# Tuning an antibody Fv against a glutaredoxin family protein

The target is a glutaredoxin family protein from a Dehalococcoidia bacterium.

Target sequence: MTDPDVVVYTQPHCAACSQVEHFLESRGVPFTLYDVSQDVAALNEIVSRGYMGTPVTRVGDRWVAGFRRKELESLLHDR

Starting Fv, with each chain numbered sequentially: VH: EVQLLESGGGLVQPGGSLRLSCAASGFTISENPMNWVRQAPGKGLEWVSSIYGGDGSPYYADSVKGRFTISRDNSKNTLYLQMNSLRAEDTAVYYCAGFDAEDEEMVWGQGTTVTVSS VL: DIQMTQSPSSLSASVGDRVTITCRSSQRIFVFVNWYQQKPGKAPKLLIFVLSRRQSGVPSRFRGSGSETDFTLTISGLQPEDSATYYCQQNGGFPYTFGGGTKVEIK

Backbone model:
């Protein structure tokens, strides 16, 4: 495995966030979690890119809002 | 100067189709979230659809899912809303709006009117 | 879907007054609430995003606050140009939803 390049921006009480995390875990994909409720810099990063909610997942330099299973599978496959 | 200009509205019969366009200048649609928001006569705002930068992931309100398709042409810096199977309740002014993430500023067009009537 | 219940539907106030508009969401949405101003015949204008952040150029008399399910827009020192309809919007989860709007009139 190369260094992880998958990041998930999450928050507490977010069902879709849990779905992304479980999806990545079930596929053995290493990822870095940022809880935007505890990390203002992480919140600012997604807001500065126009994402005004969670989850937001970054795979390499590509971004996905919400839990979009097929899109996540595609991005992970192409890596 | 950032501008969004909608076009393509008009009068159409129920079951008909229209394609709305939103031409952007001074603003790159491929890098920023783009939205369609509508407002029926005398009513409040209703979110219709969004498309996010990068991969172009589309999102829809339940009321239009399966009938409307949001898309963009990055080479023309233009956002589209293909509206099929139109219903009377789709009658509204349709606004395109984009969030300029760099300046943290939302930009709106002036709207285009769609009237669905027999 | 997350419903936004906005109140009041209309209000009338004098220049200089403090005006408070509220929205309640049917589910927790943390800080992901926007507020918009719309004048007749015009497109909406974003005032506040991410709960309390003013868009560039928005006067400091506009303040957003709240937590989890209860959110407010406060206008301190109402001005004549603030006559408009105000909408909240949640974007903590798709589909995004707006409140029903609050028409603010100047006496």
């Amino acid at each position: 495995m190369t260094d992880p390049d998958v990041v998930v921006y999450t928050q507490p009480h977010c069902a879709a966030c849990s779905q992304v995390e479980h999806f990545l875990e079930s596929r053995g994909v290493p990822f870095t979690l940022y809880d935007v409720s505890q990390d203002v810099a992480a919140l600012n990063e997604i807001v500065s890119r126009g994402y005004m909610g969670t989850p937001v997942t970054r795979v390499g330099d590509r971004w996905v809002a919400g839990f979009r299973r097929k899109e996540l599978e595609s991005l992970l496959h192409d890596r | 100067e950032v501008q969004l200009l909608e076009s393509g509205g008009g009068l159409v019969q129920p079951g008909g189709s229209l394609r709305l366009s939103c031409a952007a200048s001074g603003f790159t649609i491929s890098e920023n979230p783009m939205n369609w928001v509508r407002q029926a006569p005398g009513k409040g705002l209703e979110w219709v659809s969004s498309i996010y930068g990068g991969d172009g992931s589309p999102y829809y309100a339940d009321s239009v899912k399966g009938r409307f398709t949001i898309s963009r042409d990055n080479s023309k810096n233009t956002l589209y809303l293909q509206m099929n199977s139109l219903r009377a309740e789709d009658t509204a002014v349709y606004y395109c709006a984009g969030f300029d993430a760099e300046d943290e500023e939302m930009v709106w067009g002036q709207g285009t009117t769609v009237t669905v009537s027999s | 879907d997350i419903q936004m219940t906005q109140s009041p539907s209309s209000l009338s106030a004098s220049v200089g007054d403090r005006v408070t508009i509220t929205c309640r969401s049917s589910q927790r949405i943390f800080v992901f609430v926007n507020w918009y101003q719309q004048k007749p015949g015009k497109a909406p204008k974003l005032l506040i995003f991410v709960l309390s952040r003013r868009q560039s150029g928005v006067p400091s008399r506009f303040r957003g606050s709240g937590s989890e399910t209860d959110f407010t827009l406060t206008i301190s020192g109402l001005q004549p140009e603030d006559s408009a309809t105000y909408y909240c919007q949640q974007n903590g989860g798709f589909p995004y939803t707006f409140g029903g709007g609050t028409k603010v009139e100047i006496k």

Every structure and binding outcome here is a computed prediction, not a measurement.

## The contacts around target Gly50, Tyr51 and Met52

Heavy-chain Tyr52 rests on target Tyr51, and light-chain Asn91 on target Met52. Do heavy-chain Y52R and light-chain N91Y leave binding intact? No, they severely impair predicted binding, so the starting Fv remains the working design. No reliable pose emerges. Losing an aromatic contact or crowding target Met52 could be responsible.

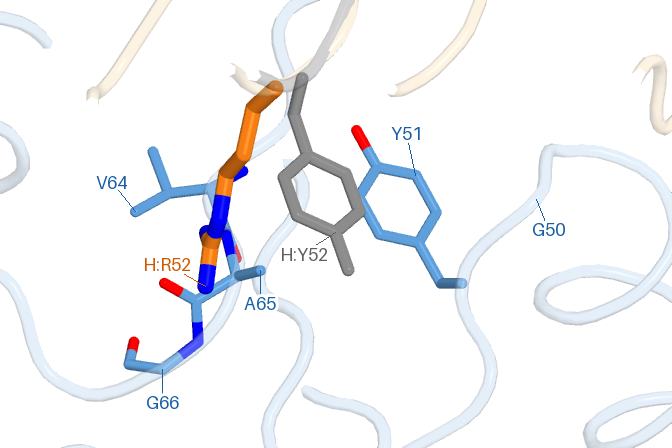
Heavy-chain Y52R, overlaid on the earlier pose near target Tyr51 and Ala65, with the old side chain gray, the new one orange and target residues blue. Only one of the repeated predictions is pictured each time, with dashes for its possible hydrogen bonds; some don't hold up in repeat predictions, and the text doesn't count them.

Heavy-chain Gly53 grazes target Tyr51, while heavy-chain Ser57 hydrogen-bonds to target Glu71. Where does G53Y with S57Q belong: stronger binder, weaker binder or no change? No change is predicted, and neither is kept. The tyrosine meets target Arg49 and Tyr51 and bonds to the Arg49 backbone, while the glutamine merely leans on Glu71. Gain and loss may cancel.

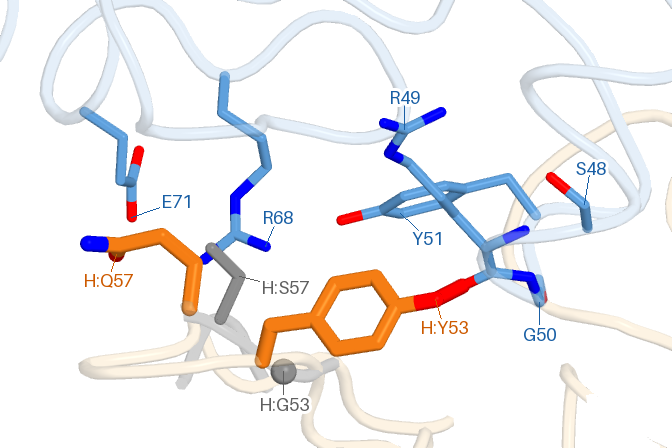
Heavy-chain G53Y and S57Q with target Arg49, Tyr51 and Glu71.

Heavy-chain Pro33 sits against target Gly50. Does P33Y, with heavy-chain S57Y at the contact with target Glu71, weaken or strengthen binding? The pair weakens modeled binding and is dropped. The complex has no trustworthy pose, perhaps because one or both rings lack room.

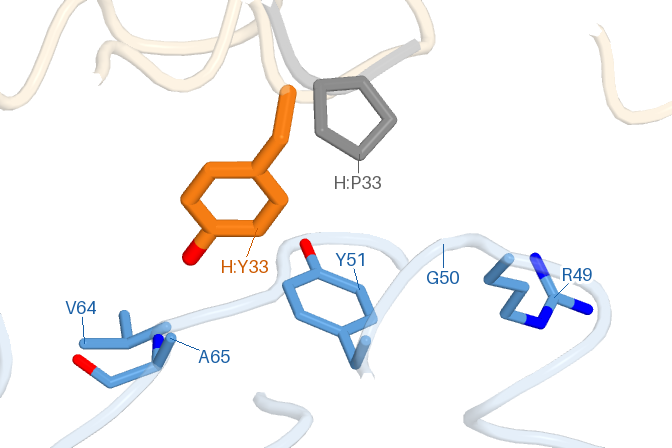
Heavy-chain P33Y, overlaid on the earlier pose near target Gly50 and Tyr51.

Light-chain Phe30 lies across target Gln11, Val36 and Ser37. Does F30Q make a better binder when heavy-chain Y52P also replaces the ring on target Tyr51? No, a worse one is predicted, and both rings stay. Without a dependable pose, lost aromatic packing is only a plausible cause.

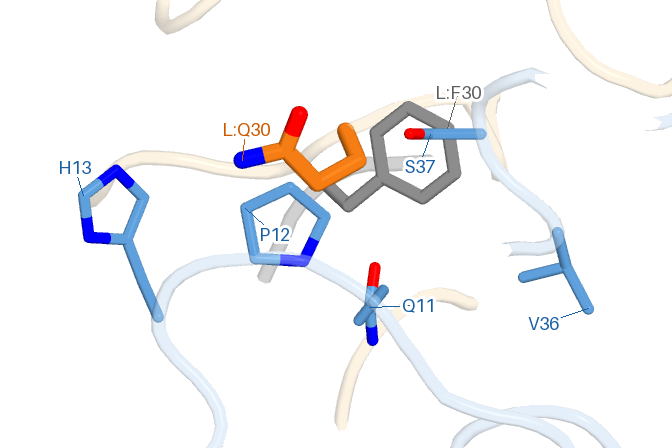
Light-chain F30Q beside target Gln11, Val36 and Ser37.

Heavy-chain Phe99 covers target Gly50 and Met52, and light-chain framework residue Phe49 covers target Val47 and Met52. Suppose F99L and F49L were present: would the binder be poorer? No, it is predicted to be about as good, though the pair is not adopted. The heavy-chain leucine retains Gly50 and the light-chain leucine Met52. New packing of light-chain Arg53 on target Val47 and light-chain Phe94 on target Ala65 may compensate.

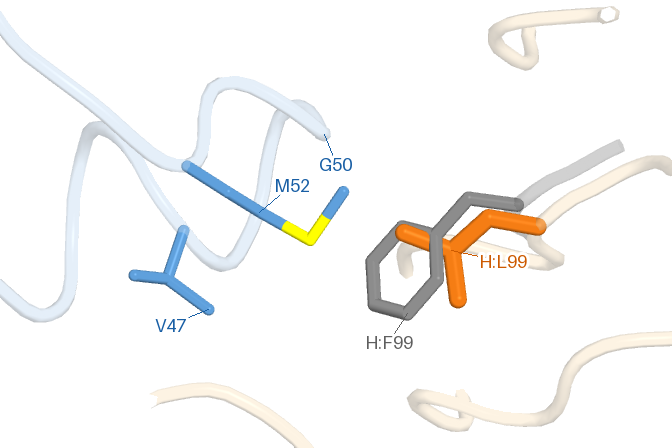
Heavy-chain F99L near target Val47, Gly50 and Met52.

Does light-chain F49Y, which adds a hydroxyl to that ring on target Val47 and Met52, leave binding intact? Yes, predicted binding is essentially untouched, and the working design stays as it is. Both contacts persist, suggesting that either ring serves. Heavy-chain Tyr52 gains contact with target Ala65, and heavy-chain Glu104 with target Ser48, without evident benefit.

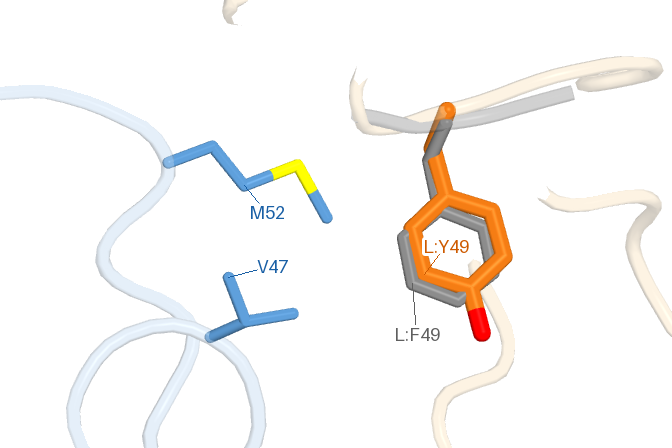
Light-chain F49Y against target Val47 and Met52.

Heavy-chain F99W enlarges the CDR-H3 ring over target Gly50 and Met52. Is this a stronger binder, a weaker one or no change? It is a stronger binder in the prediction, and F99W enters the working design. Tryptophan keeps both contacts and hydrogen-bonds to the backbone of target Ser48. Its ring NH, a donor that phenylalanine and leucine side chains lack, probably explains the gain.

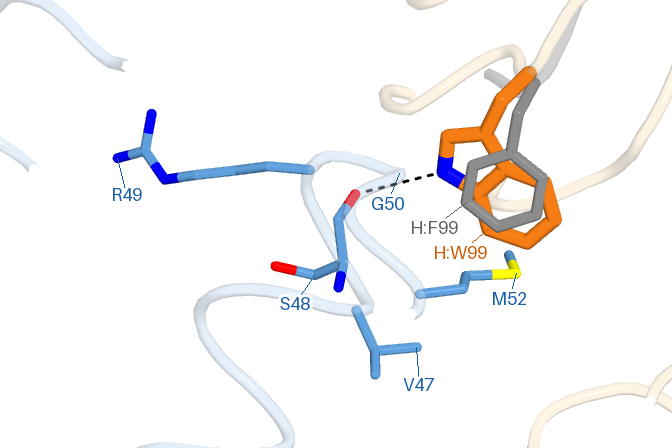
Heavy-chain F99W with target Ser48, Gly50 and Met52.

## The light-chain loops and CDR-H2

Light-chain Phe32, in CDR-L1, nestles among target Leu43, Met52, Gly53 and Thr54. Does F32L weaken or strengthen binding? It weakens computed binding and is discarded. Leucine reaches only Gly53 and Thr54, and light-chain Phe30 loses target Val36, although light-chain Phe94 gains target Gly66. The smaller side chain seems unable to span this partly hydrophobic patch.

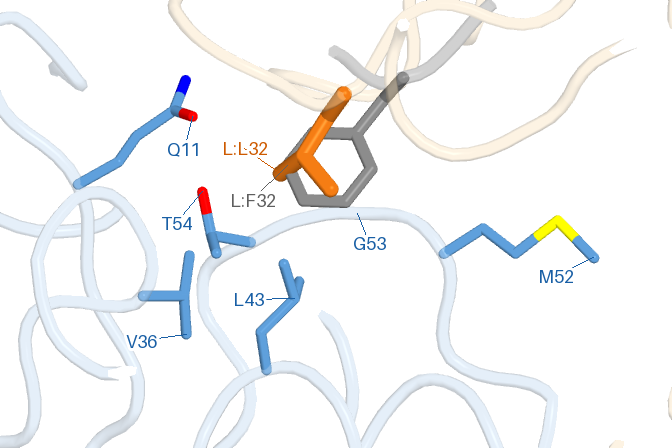
Light-chain F32L among target Leu43, Met52, Gly53 and Thr54.

Heavy-chain Pro58 hydrogen-bonds through its backbone to target Arg68, and light-chain Phe94 just brushes target Ala65. Do P58L and F94V make a better binder? No, the predicted binder is worse, so neither is kept. The backbone bond survives, while the valine has no lasting target contact. Such small contact changes do not readily explain the decline.

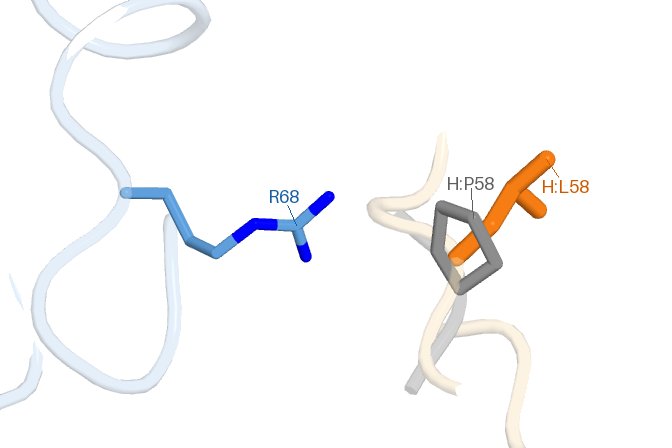
Heavy-chain P58L beside target Arg68.

Suppose heavy-chain P58E replaced that proline by target Arg68, and light-chain F30N the ring on target Gln11, Val36 and Ser37. Would the binder be poorer? Yes, according to the prediction, and the pair is set aside. The backbone bond again holds, but asparagine only skims target Gln11 and Pro12. Lost ring packing is the likelier cause, despite light-chain Phe32 picking up target Val36 and light-chain Val50 target Leu43.

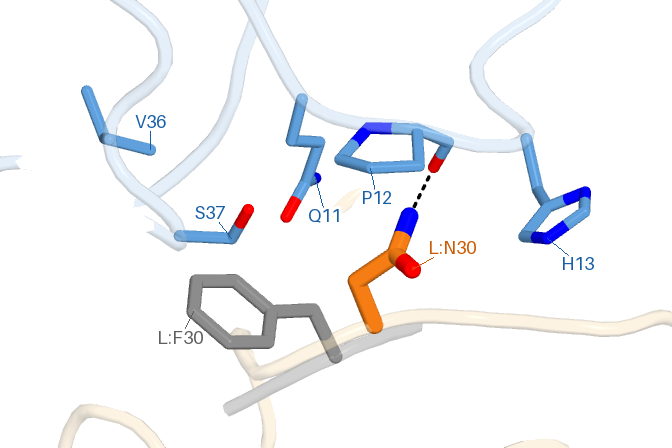
Light-chain F30N near target Gln11, Pro12 and Val36.

Heavy-chain Gly54 has no stable target contact, and light-chain Gly92, in CDR-L3, lightly touches target Met52, Gly53 and Thr54. Do G54S and G92D leave binding intact? Yes, and they improve predicted binding, so both join the working design. The serine packs against target Arg62 and hydrogen-bonds with the target Trp63 backbone, while the aspartate bonds to target Gln11. The heavy-chain Gly53 backbone also bonds to target Tyr51. These polar contacts probably help, but this step cannot divide the credit.

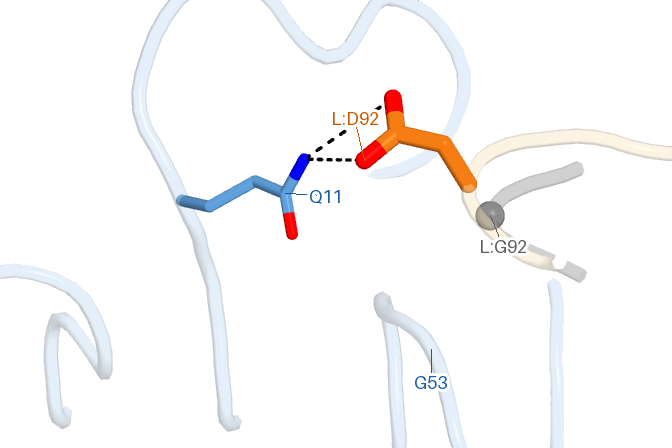
Light-chain G92D with target Gln11 and Gly53.

Light-chain F30H swaps the phenyl ring on target Gln11, Val36 and Ser37 for imidazole. Stronger binder, weaker binder or no change? A weaker binder is predicted, so phenylalanine stays. Histidine keeps Gln11 and Ser37 but loses Val36, while heavy-chain Trp99 adds packing on target Ser48. A smaller, more polar ring likely suits the valine less well.

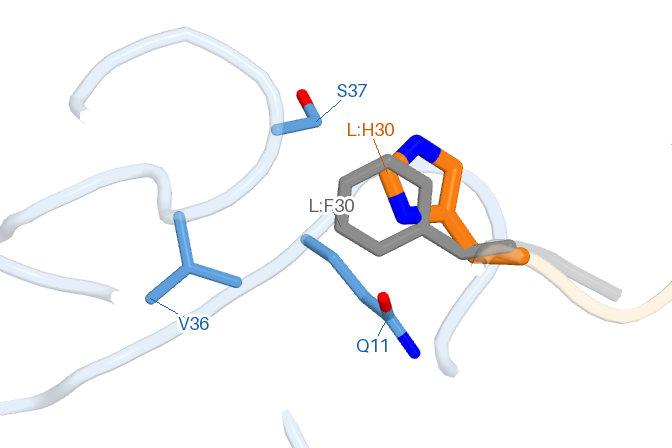
Light-chain F30H beside target Gln11, Val36 and Ser37.

## CDR-H2 along target Asp61 to Glu71, and CDR-L3

Heavy-chain Ser54 now engages target Arg62 and Trp63, and light-chain Asp92 target Gln11. Do S54R and D92E weaken or strengthen binding? Neither: predicted binding is steady, and the edits are not carried forward. Glutamate preserves the Gln11 bond. Arginine forms a salt bridge with target Asp61, which may offset its nearness to positive Arg62 and the lost Trp63 bonding. Heavy-chain Gly53 also loses its bond to target Tyr51.

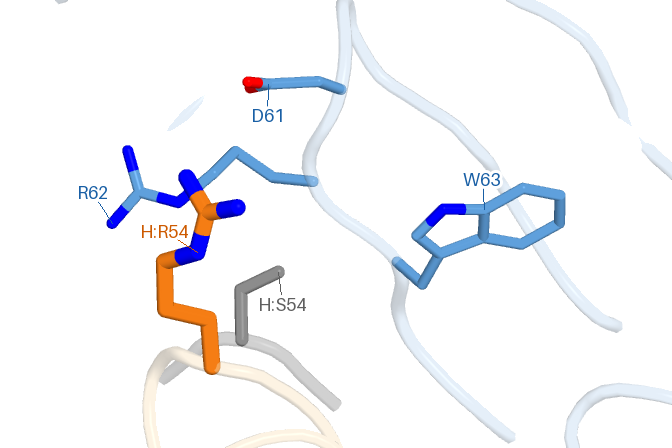
Heavy-chain S54R near target Asp61, Arg62 and Trp63.

Does heavy-chain P58I, alone at the backbone contact with target Arg68, make a better binder? No, the modeled binder is no different, and proline stays. The Arg68 bond persists, presumably because it needs no particular side chain. Heavy-chain Ser57 gains packing and a hydrogen bond with target Ala65, while heavy-chain Gly53 gives up its bond to target Tyr51.

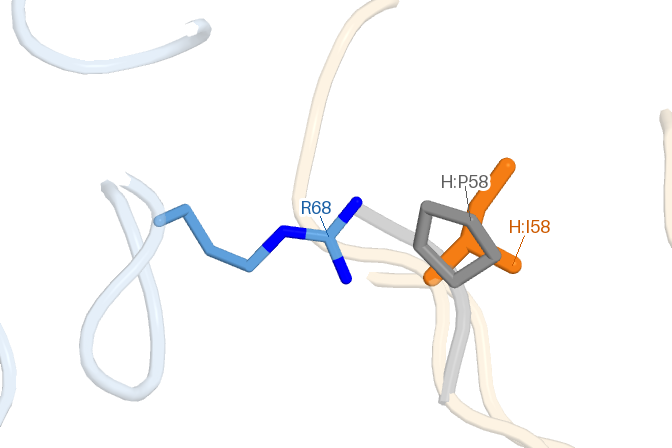
Heavy-chain P58I beside target Arg68.

In the working design, heavy-chain Ser57 leans on target Arg68, and heavy-chain Ala101, in CDR-H3, grazes target Ser48 and Arg49. Suppose S57D and A101T were present: would the binder be poorer? Yes, a poorer one is expected, and both are dropped. The aspartate lies near negative target Glu71, suggesting repulsion. The threonine settles on target Arg49 as heavy-chain Trp99 loses that contact, so either edit could contribute.

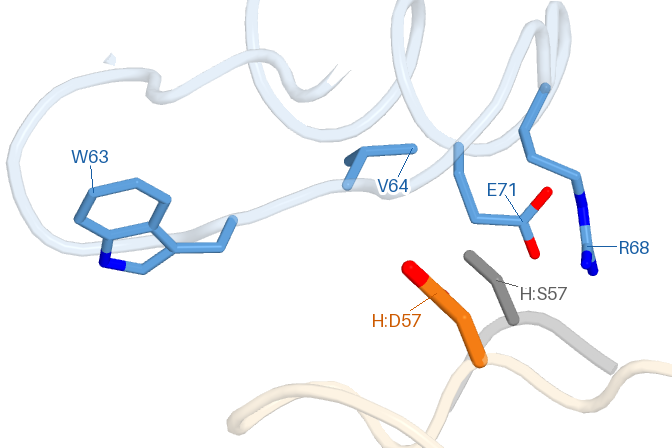
Heavy-chain S57D near target Arg68 and Glu71.

Heavy-chain Gly56 makes no consistent contact with the target. Which bin fits G56Y: stronger, weaker or no change? The prediction is no change, and glycine remains. Tyrosine scarcely reaches target Glu71, so it probably has little to grip. The heavy-chain Gly53 bond to target Tyr51 and the heavy-chain Asp55 salt bridge to target Arg62 disappear without apparent cost.

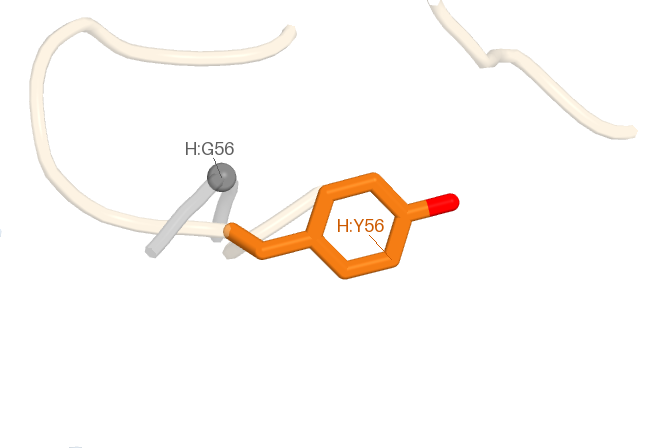
Heavy-chain G56Y, with no target residue near enough to draw.

Heavy-chain Ser57 still touches target Arg68, and light-chain Asn91 target Met52. Do S57T and N91S weaken or strengthen binding? They strengthen predicted binding, and both enter the working design. Threonine packs against target Arg68 and Glu71, while the new serine keeps the Met52 contact and hydrogen-bonds to its backbone. Compact, neutral hydroxyl side chains seem to fit both sites, though neither edit is tested alone.

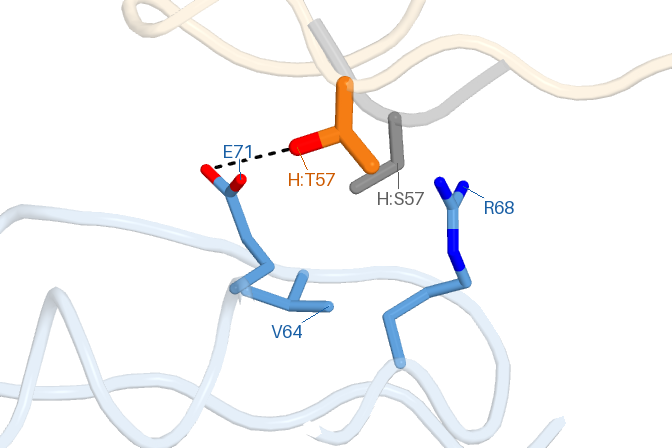
Heavy-chain S57T with target Val64, Arg68 and Glu71.

## The whole interface

The best design carries heavy-chain G54S, S57T and F99W with light-chain N91S and G92D. It is predicted to bind far better than the start, with moderate confidence in its modeled interface.

Its sequence: VH: EVQLLESGGGLVQPGGSLRLSCAASGFTISENPMNWVRQAPGKGLEWVSSIYGSDGTPYYADSVKGRFTISRDNSKNTLYLQMNSLRAEDTAVYYCAGWDAEDEEMVWGQGTTVTVSS VL: DIQMTQSPSSLSASVGDRVTITCRSSQRIFVFVNWYQQKPGKAPKLLIFVLSRRQSGVPSRFRGSGSETDFTLTISGLQPEDSATYYCQQSDGFPYTFGGGTKVEIK

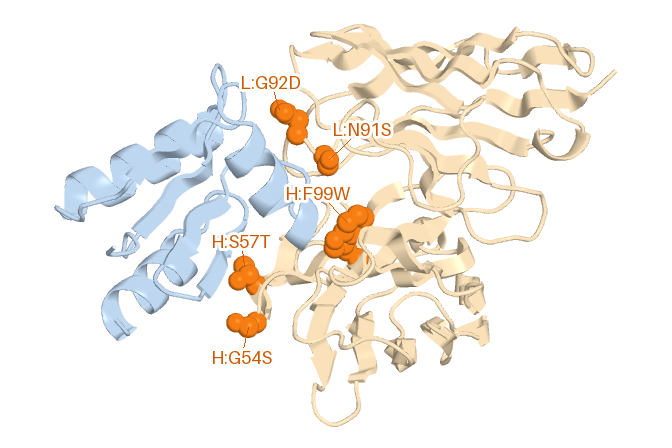
The final complex, with the target pale blue, the binder pale orange and side chains that differ from the start as orange spheres.

The predictions favor aromatic cover around target Gly50 to Met52: tryptophan at heavy-chain 99, which also bonds to the target backbone, and phenylalanine at light-chain 32. Light-chain 30 likewise prefers phenylalanine against target Val36, whereas light-chain 49 accepts phenylalanine or tyrosine. Heavy-chain Pro33 and Tyr52 seem worth keeping, on evidence from paired edits only. Heavy-chain Tyr59 contacts target Ala65 and Arg68 but is never varied.

Around those rings, the predictions favor modest polar side chains, all introduced in pairs: light-chain Ser91 by the target Met52 backbone, an acid at light-chain 92 for target Gln11, and heavy-chain Thr57 by target Arg68 and Glu71. Heavy-chain Ser54 is less certain, since its contacts do not persist in the final model.

They argue against shrinking the light-chain CDR-L1 rings or making them polar and, more tentatively, against placing an acid beside target Glu71. Extra bulk at heavy-chain 56 or 58 brings no predicted gain.